# Reworking a minibinder against a DUF2007 domain-containing protein

The target was a DUF2007 domain-containing protein, or possibly one domain of it: MDELHDDHLLELCSGKAAWQVIPTGLESCDLDEVSARIEAAGWNCTMRNRLCHTFSGEADLTLFPSGKLLVKSKDVELARWVARRHLDEWLAQAE

The starting design was a helical minibinder of 63 residues: PSMADIWEIGKAGDYSPSELRELVESYARQNMKSPIYVEKLVAAYANGDEKAWERWASEDDNQ

Co-folded model of the target and the binder:
Amino acid sequence: MDELHDDHLLELCSGKAAWQVIPTGLESCDLDEVSARIEAAGWNCTMRNRLCHTFSGEADLTLFPSGKLLVKSKDVELARWVARRHLDEWLAQAE
Amino acid sequence: PSMADIWEIGKAGDYSPSELRELVESYARQNMKSPIYVEKLVAAYANGDEKAWERWASEDDNQ
Repeated sequence: MDELHDDHLLELCSGKAAWQVIPTGLESCDLDEVSARIEAAGWNCTMRNRLCHTFSGEADLTLFPSGKLLVKSKDVELARWVARRHLDEWLAQAE
Repeated sequence: PSMADIWEIGKAGDYSPSELRELVESYARQNMKSPIYVEKLVAAYANGDEKAWERWASEDDNQ
């Protein structure tokens, strides 16, 4: 509970139900390692480049080198669930 | 990703206009858009002009 605060999930100001998941204390992540975990969770990677990797699935996702994740969903509870998985599982090195 | 997605990606990633250009150019090459299309979108992004972005993203370069 303390690892996920409302300040980790921010609505993007487009009004398009897009949410930013912002890790604290992390300067960067390995896009390929984190993407592999996202794909293992059931998402399909739709684009890869040095600036970001994108995914399709229950929600559309974009992973940034900073570890930030953009979640496109009208369902805020789905976005919160995805945010928790990202912060707890996908960014983590080991389980 | 769509051109609407690229706007949101750039904002969330805090991309410079030159970083965003890489994504817009890739999209334009794959979808046979003109260099004018790329310039208008990058300029809209640099100015923070979401209305201009939406206008150019929705227009065919045949227009």

The site lay across the target's β-strands and adjoining loops, where nonpolar Met47, Leu51, Phe64 and Leu70 were accompanied by positively charged Arg50, Lys68 and Lys72. On the binder's first helix, Ile9 and Ala12 rested against target Phe64 and its neighbors, while Asp5 and Glu8 formed salt bridges with target Lys72. The following loop and second helix covered the target's Leu51 and Met47.

All structures here were computed, and every gain, loss or unchanged result is an estimate rather than a measurement.

## 1. Asp5→Trp/Ile9→Asp

The first design, Asp5→Trp/Ile9→Asp, gave a large predicted loss against the start. Binder Asp5 had paired with target Lys72, and Ile9 had rested on target Thr62 and Phe64. The variant could not be placed reliably, but removing a salt bridge and pushing a charge against an aromatic ring could both be costly. The start remained the working design, the best so far and the basis for further substitutions.

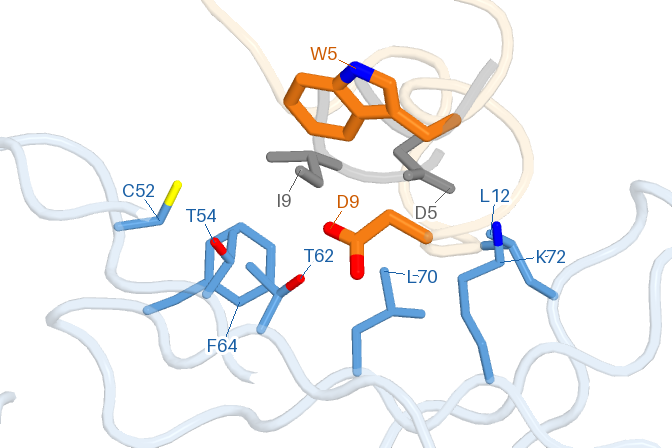
Asp5→Trp/Ile9→Asp laid onto the earlier pose, with old side chains gray, new ones orange and target residues, including Thr62, Phe64 and Lys72, blue. Each close-up shows one of several predicted models, with close polar atoms joined by dashes; the text counts only contacts that most of the models share.

## 2. Glu19→Leu/Leu23→Asp

Glu19→Leu/Leu23→Asp was predicted to weaken binding severely. In the binder's second helix, Glu19 had touched target Leu51, and Leu23 target Met47. No dependable arrangement emerged for the variant. Aspartate seems a poor partner for methionine, although the substitutions were not tested separately.

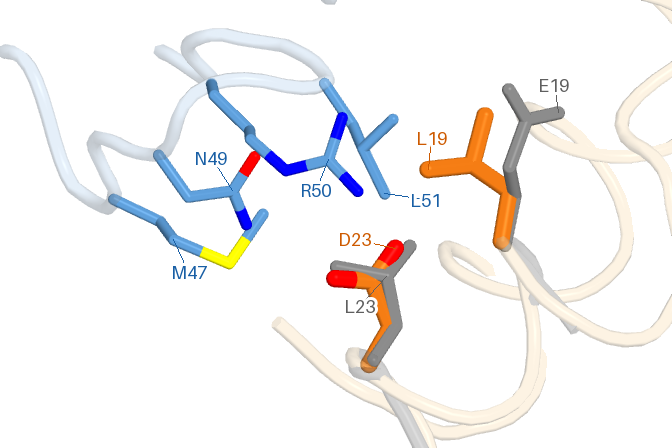
Glu19→Leu/Leu23→Asp on the earlier pose, with target Met47, Asn49, Arg50 and Leu51.

## 3. Asp60→Tyr

Asp60→Tyr, in the binder's fourth helix, was expected to enhance affinity and became part of the working design. Neither side chain made lasting contact with the target. Elsewhere, binder Pro1 shifted from target Met47 to Thr54, and binder Ser26 gained a hydrogen bond to target Asn49, suggesting an indirect effect on how the binder sat.

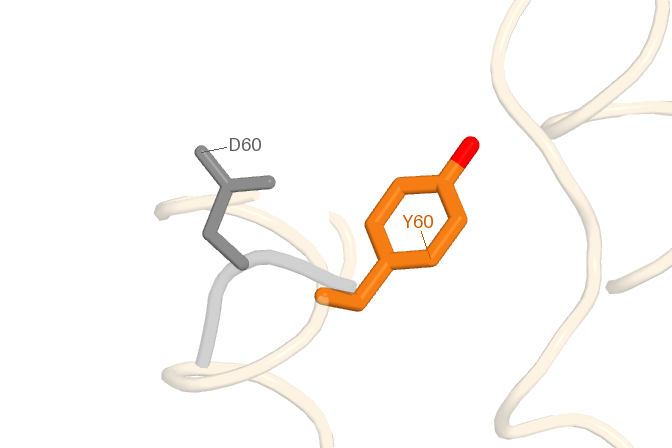
Asp60→Tyr, with the old binder laid onto the new pose and no target residue close enough to draw.

## 4. Met32→Glu

Predicted binding was essentially unchanged by Met32→Glu, which was set aside. This binder loop position did not engage the target consistently with either residue, which may explain why it tolerated a charge.

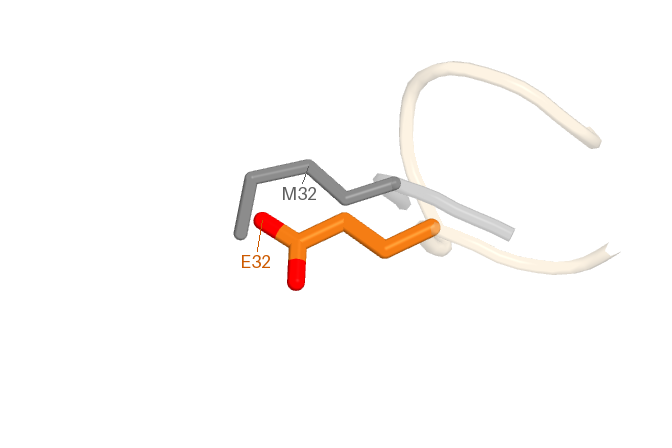
Met32→Glu, with no target residue in drawing range.

## 5. Tyr15→Trp/Gln30→Gly

A predicted loss followed Tyr15→Trp/Gln30→Gly. In the binder's loop, tryptophan still met target Leu51 and Phe64 and also reached Cys52, but lacked tyrosine's hydrogen bond to the Leu51 backbone. In the second helix, glycine gave up glutamine's contact with target Met47 and its hydrogen bond to the Thr46 backbone. Binder Ser26 also lost its bond to target Asn49. Glycine tends to loosen helices, but either substitution could have been responsible.

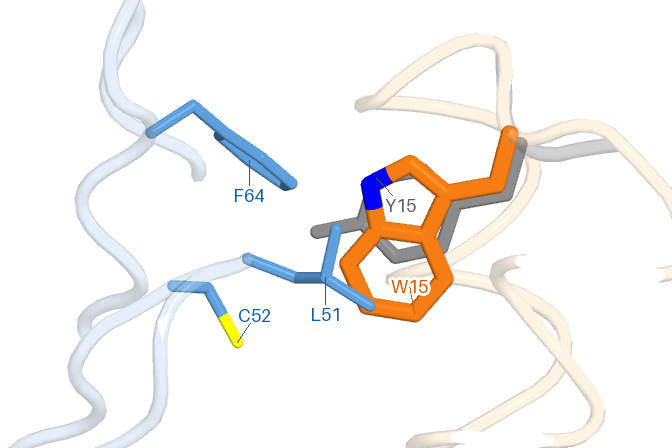
Tyr15→Trp beside target Leu51, Cys52 and Phe64.

## 6. Glu59→Tyr

Glu59→Tyr left expected affinity about the same and was not adopted. Neither residue at this fourth-helix position held a contact with the target. Binder Asp5 no longer sat near the target's similarly charged Asp60, but this brought no evident benefit.

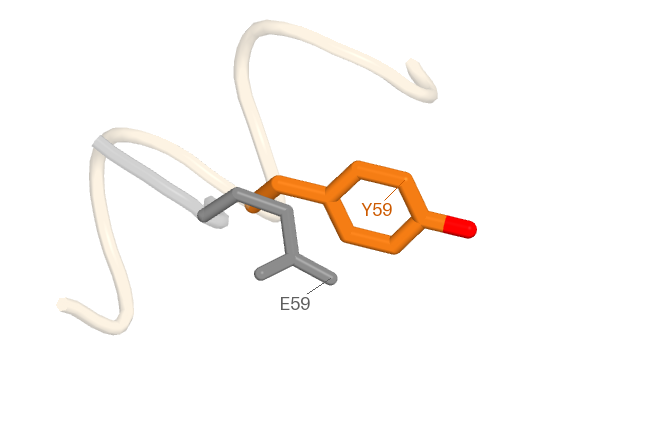
Glu59→Tyr, with no target residue near enough to show.

## 7. Gly13→Leu

Gly13→Leu was predicted to diminish binding sharply. Glycine in the binder's first helix had only grazed target Phe64, and with leucine there was no trustworthy model of the complex. The helix probably passed too close to the target to accommodate a bulky side chain, or needed glycine for its own local shape.

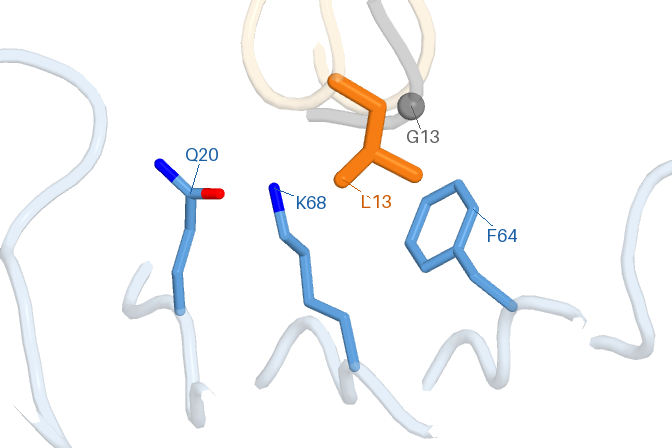
Gly13→Leu on the earlier pose, with target Gln20, Phe64 and Lys68.

## 8. Tyr15→Phe

With Tyr15→Phe, predicted binding held steady, and the working design kept tyrosine. Removing the hydroxyl eliminated the hydrogen bond to the backbone of target Leu51, while the ring still lay against Leu51 and Phe64. Nonpolar contact therefore appeared to matter more here than that bond.

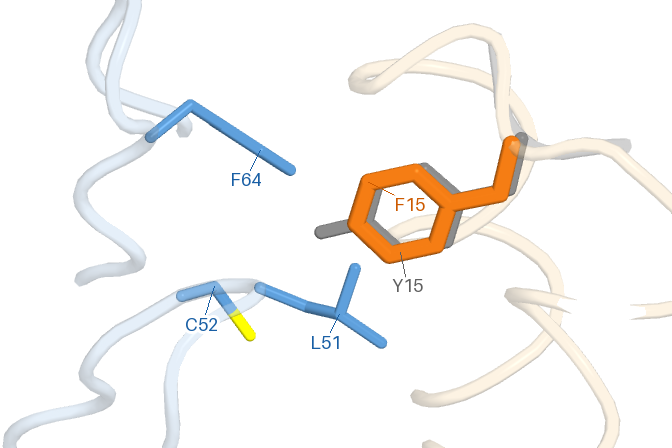
Tyr15→Phe next to target Leu51, Cys52 and Phe64.

## 9. Ser34→Thr/Val38→Ile

Ser34→Thr/Val38→Ile made little difference to expected affinity and was not retained. These conservative substitutions, in a binder loop and the third helix respectively, had no persistent target contacts before or after.

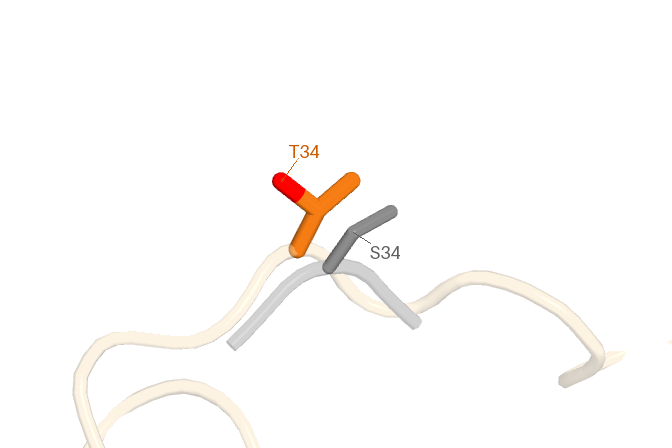
Ser34→Thr, with no target residue close enough to appear.

## 10. Glu8→Trp/Ile9→Gly

Glu8→Trp/Ile9→Gly produced a large predicted loss. Binder Glu8 had leaned on target Lys72 and formed a salt bridge with it, while Ile9 had covered target Thr62 and Phe64. The variant's placement was uncertain, but tryptophan cannot supply that charge and glycine has no side chain to cover that surface.

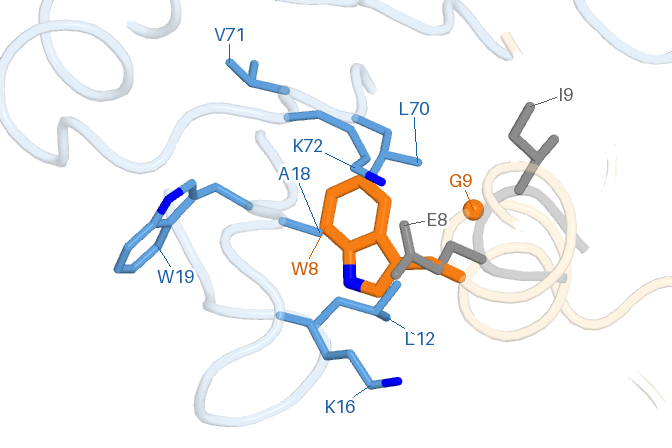
Glu8→Trp/Ile9→Gly on the earlier pose, with target residues including Leu12, Lys16, Leu70 and Lys72.

## 11. Ala4→Val

Ala4→Val was predicted to be neutral and was dropped. Although position 4 belonged to the binder's first helix, neither residue there settled against the target, so the added bulk apparently had nothing to grip.

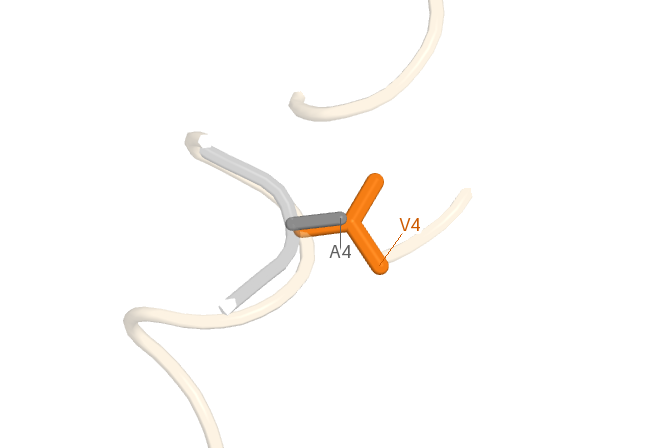
Ala4→Val, with the target outside drawing range.

## 12. Trp7→Tyr/Asn47→Ala

Expected affinity stayed level with Trp7→Tyr/Asn47→Ala, leaving the working design as it was. These positions in the binder's first and third helices had no regular partner on the target in either form, consistent with their accepting smaller side chains.

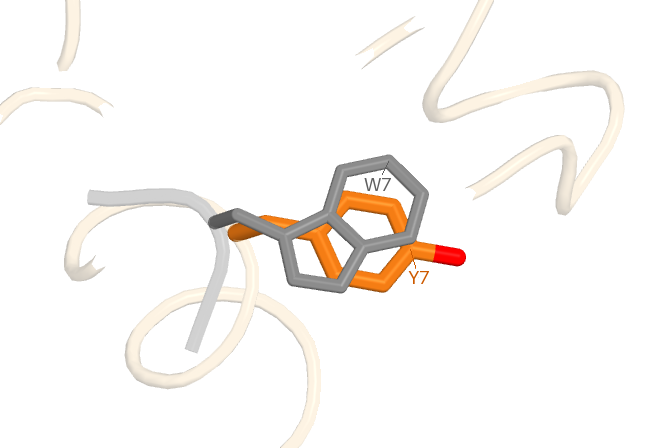
Trp7→Tyr, with no target residue near enough to include.

## 13. Tyr15→Met/Met32→Glu/Lys33→Arg/Val38→Ile

Tyr15→Met/Met32→Glu/Lys33→Arg/Val38→Ile was predicted to strengthen binding, and all four substitutions entered the working design. Of these, only Met15 consistently touched the target, keeping the contacts with Leu51 and Phe64 without tyrosine's hydrogen bond. Its flexible, nonpolar chain may have fitted that surface well.

Binder Asp5 also ceased to sit near target Asp60, though that had not helped in design 6. Met32→Glu and Val38→Ile had appeared in neutral designs, but Tyr15→Met and Lys33→Arg were never isolated, so the credit belongs to the group.

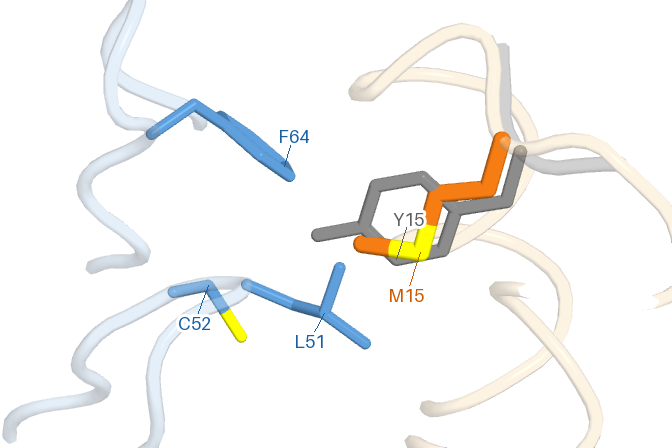
Tyr15→Met alongside target Leu51, Cys52 and Phe64.

## 14. Ile9→Phe/Gly13→Pro/Glu22→Ile/Leu23→Val

Ile9→Phe/Gly13→Pro/Glu22→Ile/Leu23→Val was expected to reduce affinity greatly. Binder Phe9 kept target Thr62 but exchanged Phe64 for Thr54 and Leu70. Binder Pro13 now pressed on Phe64, and Ala12 lost its contact with Leu70.

In the second helix, Ile22 retained target Leu51 but forfeited the packing and salt bridge with Arg50, while Val23 left target Met47 for Leu51 and Cys52. The new contacts apparently did not compensate for the old, and proline may also have strained the first helix.

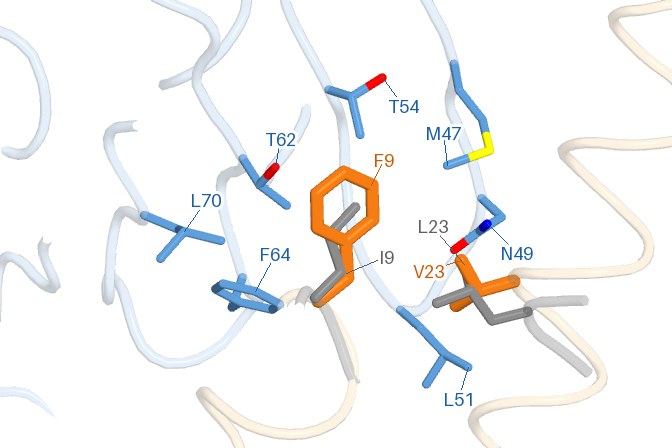
Ile9→Phe/Leu23→Val among target residues including Met47, Leu51, Thr54, Thr62, Phe64 and Leu70.

## 15. Trp53→Phe/Glu59→Tyr

Trp53→Phe/Glu59→Tyr brought a predicted gain and was carried forward. Neither fourth-helix position contacted the target steadily, before or after. However, neighboring binder Glu54 gained a salt bridge with target Lys16, and binder Glu8 came to rest on target Leu12. Repacking within the binder may have positioned these glutamates better. Glu59→Tyr alone had been neutral, but in an earlier working design, so Trp53→Phe cannot take sole credit.

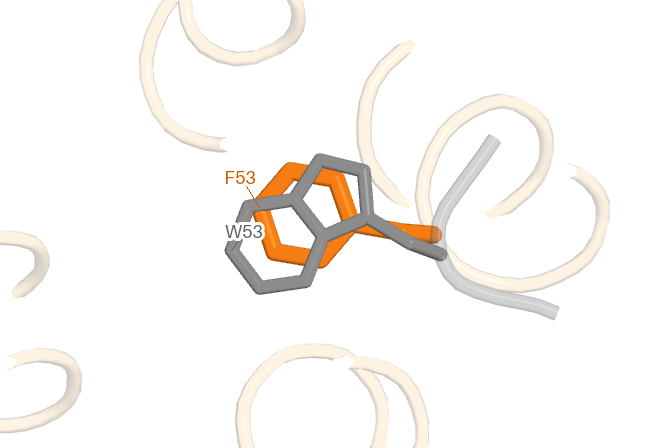
Trp53→Phe, with no target residue close enough to display.

## 16. Asp5→Gln/Gly13→Leu

A large predicted loss came with Asp5→Gln/Gly13→Leu. The variant had no convincing placement on the target. Glutamine removed the charge that had paired with target Lys72, and leucine again added bulk near target Phe64. Since Gly13→Leu alone had been very damaging in design 7, this said little about position 5.

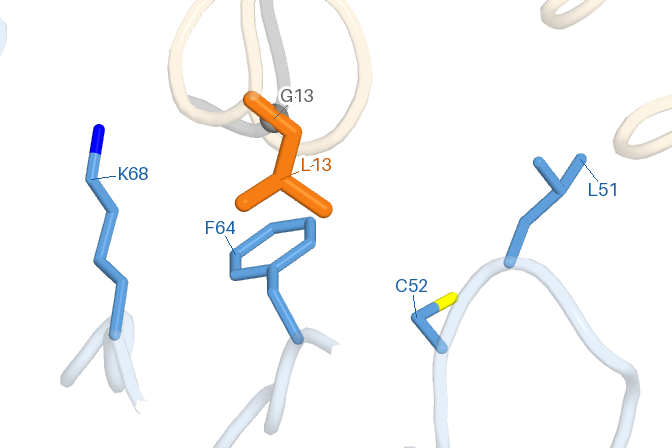
Gly13→Leu on the earlier pose, with target Leu51, Cys52, Phe64 and Lys68.

## 17. Glu8→Phe/Glu19→Val/Leu23→Trp/Glu50→Trp

Glu8→Phe/Glu19→Val/Leu23→Trp/Glu50→Trp was predicted to weaken binding drastically. Binder Phe8 touched target Leu12 and Ala18 but lost the salt bridge to Lys72. Binder Trp50 merely brushed target Cys13, where glutamate had paired with Lys16. Val19 stayed on target Leu51, and Trp23 kept target Met47 while adding Cys52.

Meanwhile, binder Met15 slipped off target Phe64, and binder Glu22 stopped nestling against Arg50 and Leu51. The added hydrophobic surface seemingly came at the expense of both charge pairing and the existing fit.

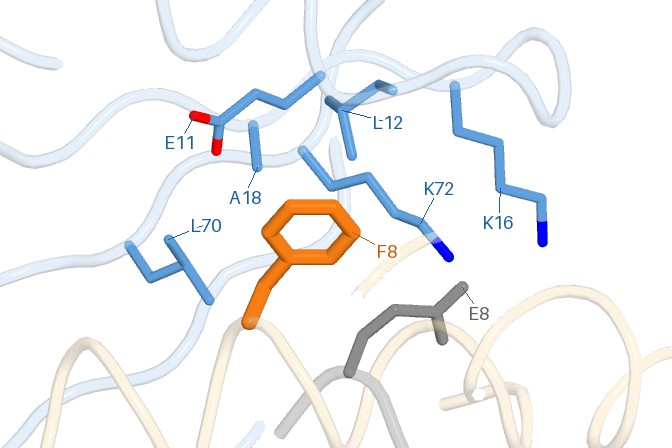
Glu8→Phe with target residues including Leu12, Lys16, Ala18 and Lys72.

## 18. Ile9→Thr

Ile9→Thr was predicted to diminish binding and was not kept. Threonine still reached target Phe64 but no longer Thr62. Binder Glu8 gained contact with target Lys16, while binder Tyr27 lost target Met47. Threonine is branched like isoleucine but smaller and more polar, so it probably filled this spot less well.

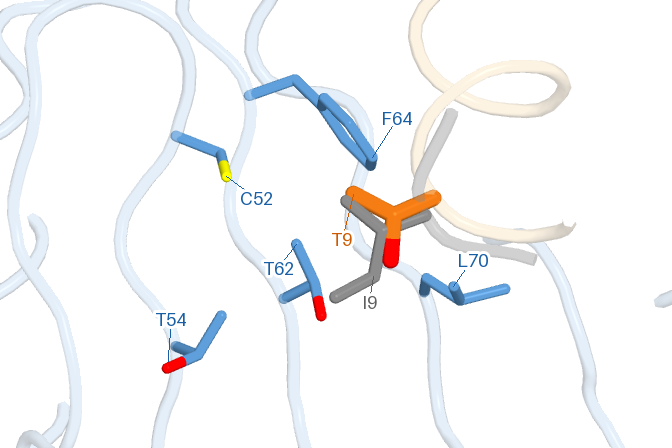
Ile9→Thr with target Cys52, Thr54, Thr62, Phe64 and Leu70.

## The final design

Design 15 was the best overall, with a large predicted gain over the start and a confidently modelled interface. It carried Tyr15→Met/Met32→Glu/Lys33→Arg/Val38→Ile/Trp53→Phe/Glu59→Tyr/Asp60→Tyr.

Its sequence was: PSMADIWEIGKAGDMSPSELRELVESYARQNERSPIYIEKLVAAYANGDEKAFERWASYYDNQ

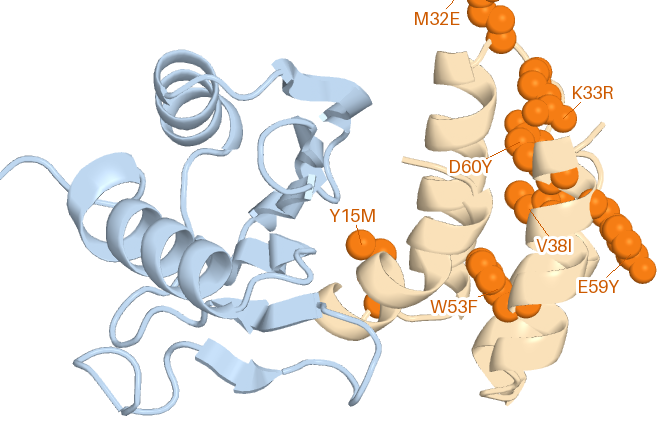
The final complex, with the target pale blue, the binder pale orange and side chains that differ from the start as orange spheres.

## What this target wants from a binder

The predictions favor a closely fitted nonpolar center around target Phe64. On the binder, that means isoleucine at position 9, glycine at 13, and methionine, tyrosine or phenylalanine at 15 to span target Leu51 and Phe64. Binder Ala12, never varied, lay against target Leu12, Gln20, Phe64 and Leu70, with a backbone hydrogen bond to Lys68. Along the second helix, Leu23, Tyr27 and Gln30 covered target Met47, Glu19 met target Leu51, and Ser26 hydrogen-bonded to target Asn49.

Around that center, the predictions favor keeping acidic side chains: binder Asp5 and Glu8 for target Lys72, Glu22 for Arg50, and Glu50 and Glu54 for Lys16. Every design that replaced one of these salt-bridging residues showed a large predicted loss, although each also carried other substitutions.

The predictions argue against leucine at binder position 13, a smaller or polar residue at 9, and wholesale exchange of interface glutamates for hydrophobic residues. Positions without direct contact are worth exploring: many changes there were neutral, but some in the fourth helix brought predicted gains along with new contacts elsewhere.